Designing a minibinder for an HTH merR-type domain-containing protein

The starting design is a 90-residue minibinder with two helices joined by a loop, set against an HTH merR-type domain-containing protein. All structures and binding outcomes here are computed predictions, and none has been measured.

Starting design: SEEEKAIASILKDYRTAKKEFVEKELKEDQDFFASLIIIIADKGDEDMNENDLRAAKEELAKVKKQIPELQAEIAMLSDIIDDLQAIINN

Target: MKSSENRTPDGGGDELIGIGSLAERFGLATHVLRHWETMGLLTPSRDSAGRRRYGPAHVTRVAVILRAKEAGLSLDTIRSLSAEVDPAERRDILREEAEALRSRIAAAQASLELIECALNCDHEDFTRCPHFRQMVTDRIGRDAPVHVPV

In silico complex, binder last:
């Protein structure tokens, strides 16, 4: 609510804000917040005129969504984790997502090593460079037959 | 040769990681496109102003152009991955 007075005596900590104010606070377009509502990620209350109202919990929720997106989580994953689940179920979901993310990081690091090898290669054919040859040797060693167990 | 298979495997990992990122981006763009259609059409949205509506329409146009570009990139990456897999299988 915007008062007709030129003051905000309580500092606005507990006040509800509209979609425009929330979007501006986070540098988002309002259609992004509407999209998240459609996806089930963010459910505002409604005032008597039917306008969206957001409280401190919604502000926190936006920050969490943005942080999770920065960490590479899909919106579908973030929605699944926002359901009220017991702590053990939430922990298992987060552990599984963390492992998937670690796998993607490892793949990206392998890709970066390949690109850096090509950039640093003196040869016409970068597959002859010592760094790339070591990558090949490591890959062959990974796939080598394992000695029978005792 | 074992060396040729190892090289193909390394390159396949690189292309597979790229394809996964693009597929995730495509899925999110498709969901966003569907949402934007609904958002623009909603006559009962009491918070919608002219600037918000214009911004949503501009975003819809951007996403509409991005989706076929992502689909083409995925198709190209799939072809490359298939070729690399054939080398690994030989």
């Amino acid at each position: 609510m915007k008062s007709s007075e030129n003051r905000t005596p309580d500092g606005g900590g507990d006040e509800l804000i509209g979609i425009g104010s929330l979007a501006e606070r986070f540098g988002l377009a309002t259609h992004v917040l509407r999209h998240w509502e459609t996806m089930g990620l963010l459910t505002p209350s409604r005032d008597s005129a039917g306008r969206r109202r957001y409280g401190p919990a919604h502000v926190t929720r936006v920050a969490v969504i943005l942080r999770a997106k920065e960490a590479g989580l899909s919106l579908d994953t973030i929605r699944s984790l926002s359901a009220e689940v017991d702590p053990a179920e939430r922990r298992d979901i987060l552990r599984e997502e963390a492992e998937a993310l670690r796998s993607r990081i490892a793949a990206a690091q392998a890709s970066l090593e390949l690109i850096e090898c090509a950039l640093n290669c003196d040869h016409e054919d970068f597959t002859r460079c010592p760094h790339f040859r070591q990558m090949v040797t490591d890959r062959i060693g990974r796939d080598a037959p394992v000695h029978v167990p005792v | 040769s074992e060396e040729e298979k190892a090289i193909a495997s390394i390159l396949k990992d690189y292309r597979t990681a790229k394809k996964e990122f693009v597929e995730k981006e495509l899925k999110e763009d498709q969901d966003f496109f569907a949402s934007l259609i609904i958002i623009i059409a909603d006559k009962g949205d009491e918070d919608m102003n002219e600037n918000d509506l214009r911004a949503a329409k501009e975003e819809l146009a951007k996403v509409k152009k991005q989706i076929p570009e992502l689909q083409a990139e995925i198709a190209m990456l799939s072809d490359i991955i298939d070729d690399l897999q054939a080398i690994i299988n030989n």

The binder's first helix begins against the target's F132, V136 and R139, passes S111 and L75, and ends by the target's H31, R34 and H35. Its loop lies along the target's G50, R51 and R52, and its second helix returns past the target's T30 and H31. Every mutation is in the binder, and each variant is built from the running best and compared with it.

1. What do I10V and L36M, both in the first helix, do to the starting design? Predicted binding is reduced. The shorter valine trades the target's M135 and V136 for A110, S111 and R139. The methionine keeps the leucine's contact with the target's H31 and adds H35, which the binder's I39 loses. Either mutation could be responsible, and the starting design remains the running best.

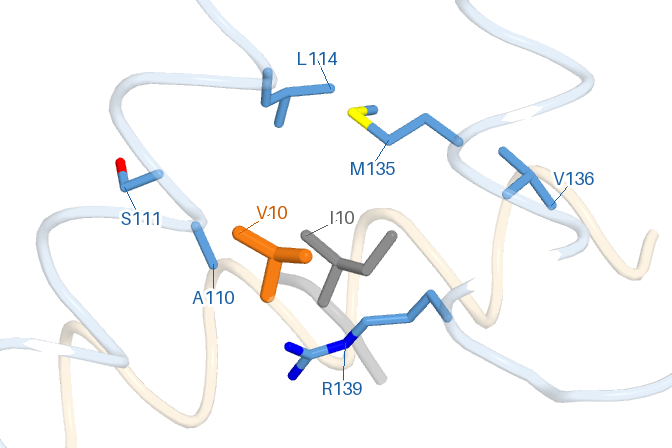
I10V beside the target's A110, S111, M135, V136 and R139, with the old side chain gray, the new one orange and target residues blue. Each close-up shows one of several predicted models, with close polar atoms joined by dashes; only those that persist from model to model count as bonds in the text.

2. How does the design fare with E3I in the first helix and E46P in the loop? Predicted binding is improved. Position 3 exchanges a salt bridge to the target's R133 for nonpolar contact with T127 and F132. The proline keeps the target's G50 and also reaches R51. Better packing or a stiffer loop may explain the gain, though neither mutation is tested alone. Both are carried forward, and in this new running best I10 rests on the target's A110 and R139.

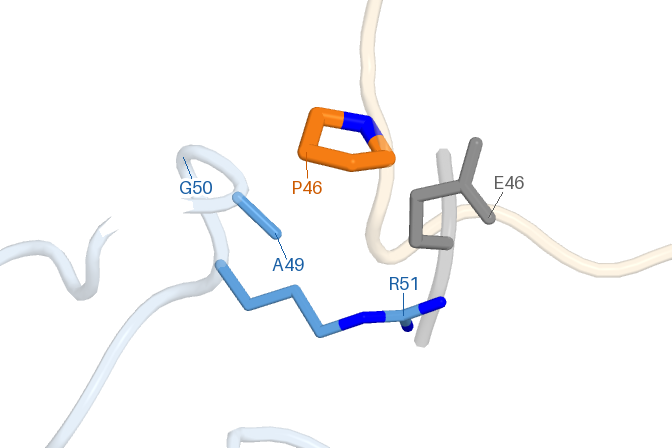
E46P beside the target's A49, G50 and R51.

3. What if the first helix takes I10N and D31I? This variant is far inferior by the score, and it sits differently on the target. The polar asparagine makes no lasting contact. Position 31, which only grazed the target's H35 and M39, now meets I115. Removing a nonpolar side chain in one place and adding one in another may favor the different pose.

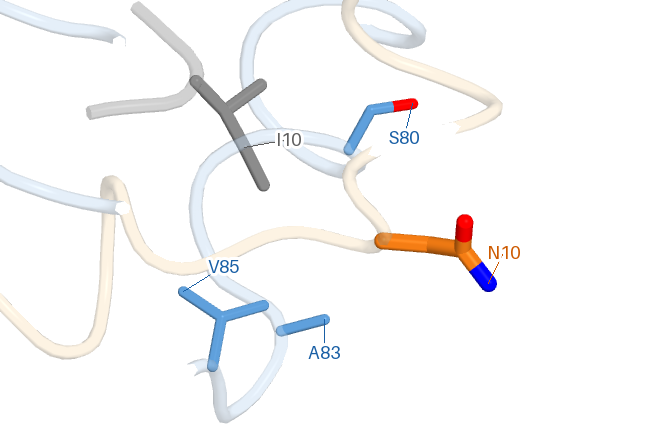
I10N with the target's S80, A83 and V85, the old binder overlaid on the new pose.

4. What comes of D52F and A55L in the second helix? Predicted binding falls sharply, and the binder cannot be placed reliably. The aspartate formed a hydrogen bond with the target's T30, and the alanine just brushed H31. Phenylalanine cannot make that bond, and both replacements are larger, so lost polarity and crowding are both plausible causes.

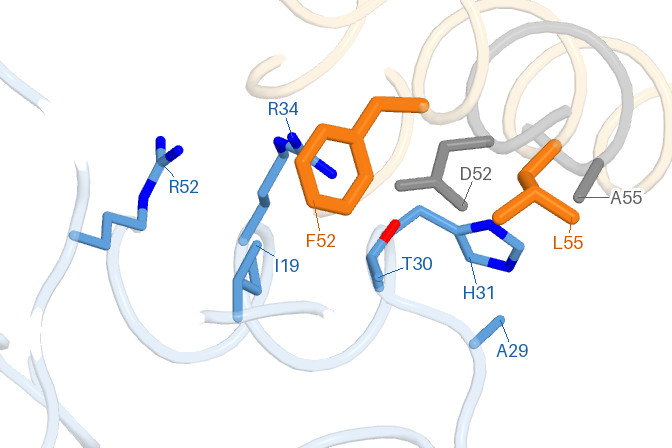
D52F and A55L near the target's T30, H31 and R34, overlaid on the earlier pose.

5. How do I10E and E28F in the first helix compare? Predicted binding is reduced. The new glutamate forms a salt bridge with the target's R139 and touches L114. The phenylalanine still lies against the target's L75 but cannot keep the hydrogen bond to its backbone. The pose shifts, and the binder's I3, A6 and A17 lose contacts, which the added charge pair apparently does not offset.

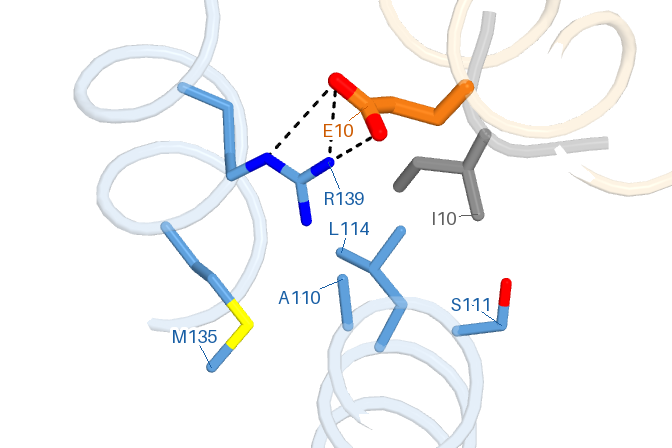
I10E among the target's A110, L114 and R139.

6. What happens with I10W in the first helix and P46T in the loop? Predicted binding is greatly reduced, with no dependable pose. Tryptophan may be too bulky for the isoleucine's place by the target's A110 and R139. Threonine also removes the proline's restraint beside the target's G50 and R51, so the cause is uncertain.

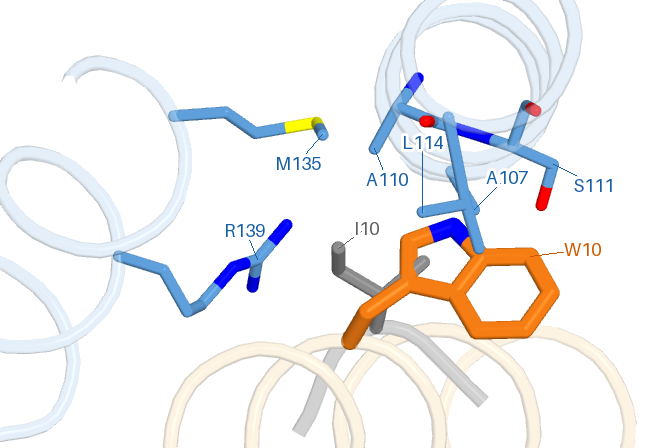
I10W near the target's A110, L114 and R139, overlaid on the earlier pose.

7. What is the effect of S35L in the first helix and E59G in the second? The variant is inferior by the score. Leucine touches the target's H35 and T38 but gives up the serine's hydrogen bond to H35. Glycine loses the glutamate's contact with the target's H31 and may loosen the helix. Around the target's R34, the binder's D42 gains a salt bridge while D47 and M48 lose their contacts with it.

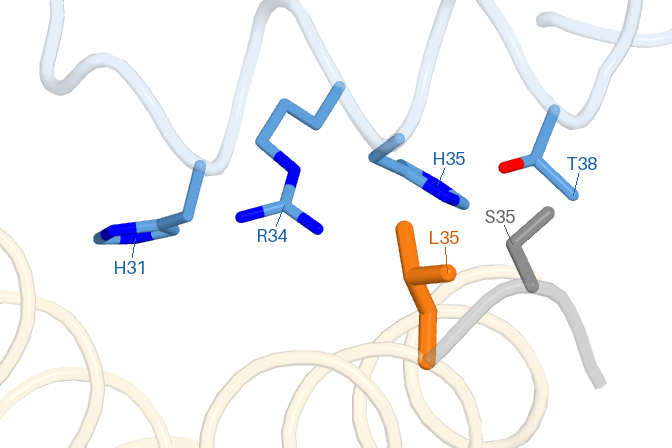
S35L facing the target's H31, R34, H35 and T38.

8. Where do D13Y and K24E, both in the first helix, leave the design? Predicted binding drops steeply, and no trustworthy pose emerges. The aspartate had a salt bridge with the target's R139, which tyrosine cannot supply, while the lysine had no stable partner. That makes position 13 the likelier cause, although the charge reversal at 24 could contribute.

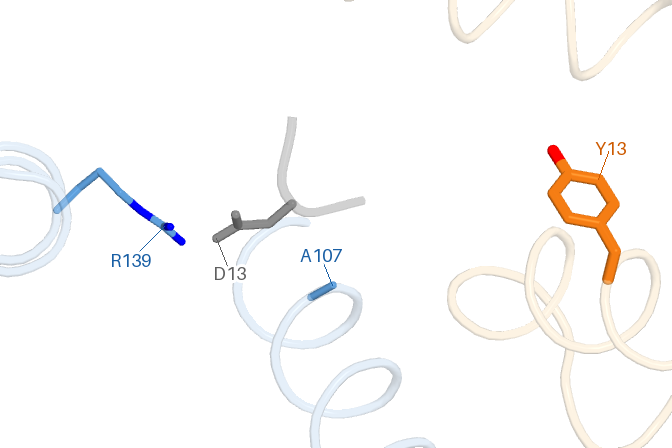
D13Y near the target's A107 and R139, overlaid on the earlier pose.

9. What follows from pairing E28F with D52Y? The variant is far inferior by the score and has no reliable pose. The replaced side chains made hydrogen bonds to the target's L75 backbone and to T30, respectively. E28F still allowed a pose in variant 5, whereas both variants with an aromatic ring at 52 lack one, suggesting that this site suits a small polar residue.

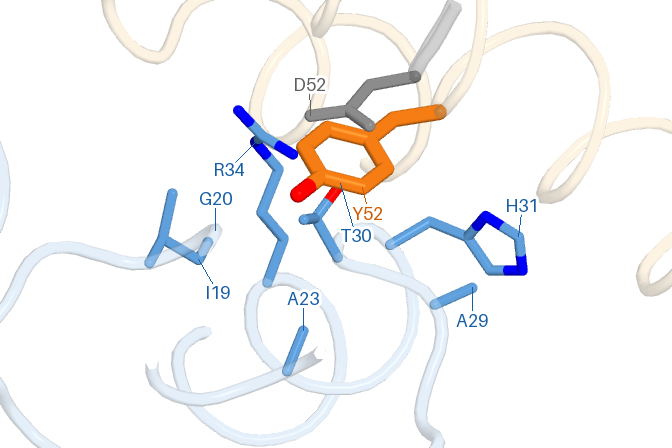
D52Y near the target's T30, H31 and R34, overlaid on the earlier pose.

10. What about E2R at the binder's tip and A55G in the second helix? Predicted binding is essentially unchanged. Arginine keeps the contact with the target's I140 and extends to P145, while glycine, like alanine, only skims H31. Both positions seem peripheral, and neither mutation is kept.

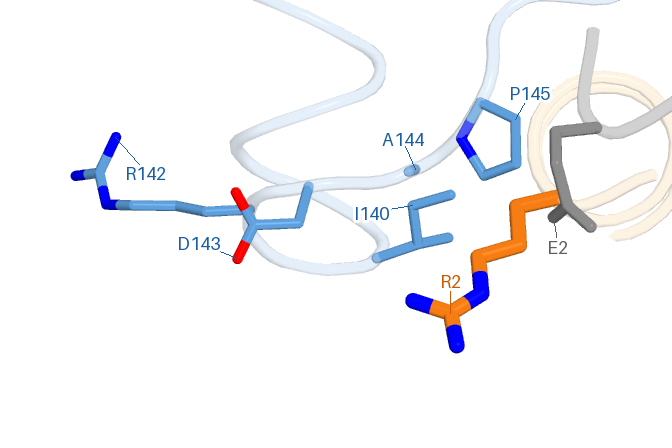
E2R beside the target's I140, D143 and P145.

11. How does the design respond to F33Y in the first helix and N89D near the end of the second? Predicted binding is improved. Neither position has a lasting contact with the target, before or after. Elsewhere the binder's S35 gains the target's T38, and its I39 loses H31, but the contacts do not explain the result. Both mutations join the running best.

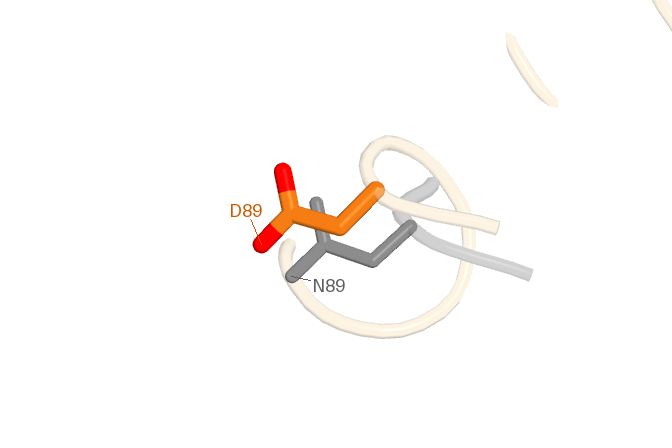
N89D, with no target residue close enough to be drawn.

12. What results from I39V in the first helix and D47S in the loop? Predicted binding is much reduced. Valine keeps the contact with the target's R34. The aspartate, however, nestled against the target's I19, R51 and R52, with a salt bridge to R52 and hydrogen bonds to R34 and the R52 backbone. The short, neutral serine only grazes this site, and the binder's neighboring P46 and M48 lose contacts too, so D47S is the likelier cause.

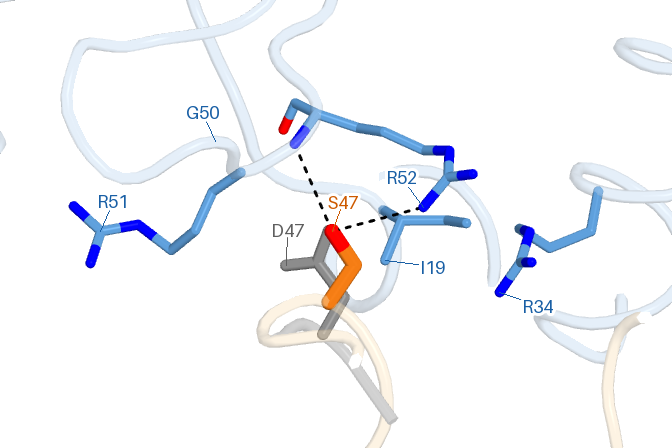
D47S among the target's I19, R34, R51 and R52.

13. What do A6G and F21V in the first helix bring? Predicted binding stays about level. Glycine weakens the alanine's contact with the target's V136, and the binder's S9 loses its hydrogen bond to R139. The binder's I3 moves from the target's F132 to R133 and V136, perhaps compensating. Position 21 goes from no stable contact to brushing the target's R104. The running best stands.

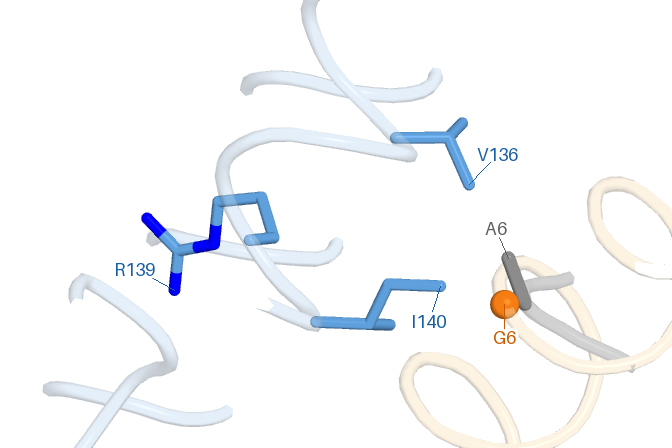
A6G beside the target's V136, R139 and I140.

14. And if A6G is combined with I3V? Predicted binding is again about unchanged. Both smaller residues make only glancing contact, valine near the target's F132 and glycine near V136, and the binder's S9 again lets go of R139. Tight packing at this tip therefore seems dispensable. Neither mutation is kept.

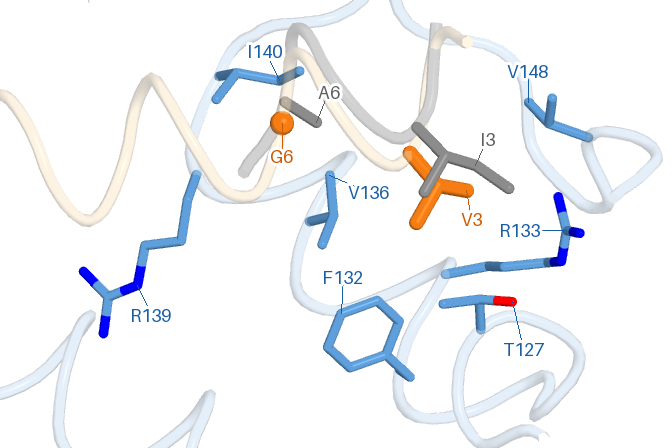
I3V and A6G near the target's F132, R133, V136 and I140.

15. How does F21V fare alongside E28D? The variant is about equal by the score and is not adopted. Valine again brushes the target's R104. Aspartate keeps the glutamate's charge but, being shorter, loses its contact with the target's S74 to all but a light touch and gives up the hydrogen bond to the L75 backbone. That bond appears not to be essential.

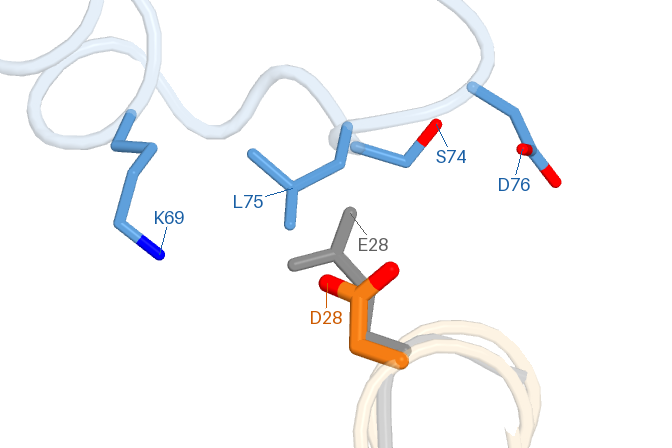
E28D near the target's S74, L75 and D76.

16. What happens when the first helix carries I10H and F32S? Predicted binding is reduced. Histidine keeps the contacts with the target's A110 and R139, though the binder's S9 and Y14 lose packing nearby. Serine cannot cover the target's H31 and H35 as the phenylalanine ring did. Either the lost aromatic surface or the more polar residue at 10 could be responsible.

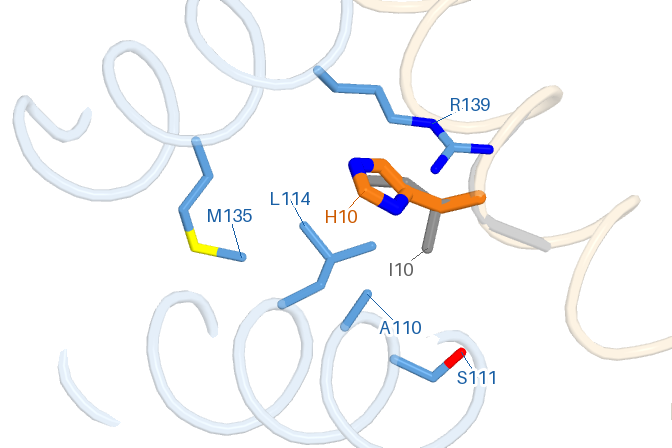
I10H among the target's A110, S111 and R139.

The best design overall is variant 11, which carries E3I, F33Y, E46P and N89D. Its predicted binding is improved over the start, and its interface is modelled with confidence.

Final design: SEIEKAIASILKDYRTAKKEFVEKELKEDQDFYASLIIIIADKGDPDMNENDLRAAKEELAKVKKQIPELQAEIAMLSDIIDDLQAIIDN

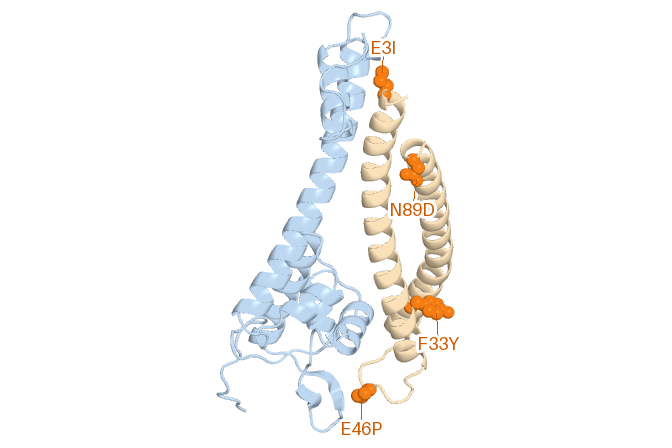
The final complex, with the target pale blue, the binder pale orange and the side chains that differ from the start as orange spheres.

What does this target want from a binder? Since the mutations came in pairs, each preference is an inference. The predictions favor acidic side chains facing the target's arginines: the binder's D47 at R52, supported by D45, and its D13 at R139. They favor small polar residues at binder positions 35 and 52, hydrogen bonding to the target's H35 and T30, with an aromatic ring at 32 across the target's H31 and H35. Binder position 10 does best with isoleucine, as every variant with a smaller, bulkier, polar or charged residue there fares worse. A nonpolar residue at 3 and proline at 46 belong to the favored design, as do Y33 and D89, whose roles are unexplained.

Binder positions 2, 6 and 21 appear tolerant, as does shortening the side chain at 3, 28 or 55. The predictions argue most strongly against aromatic rings at 13 and 52, tryptophan or asparagine at 10, and giving up the aspartate at 47.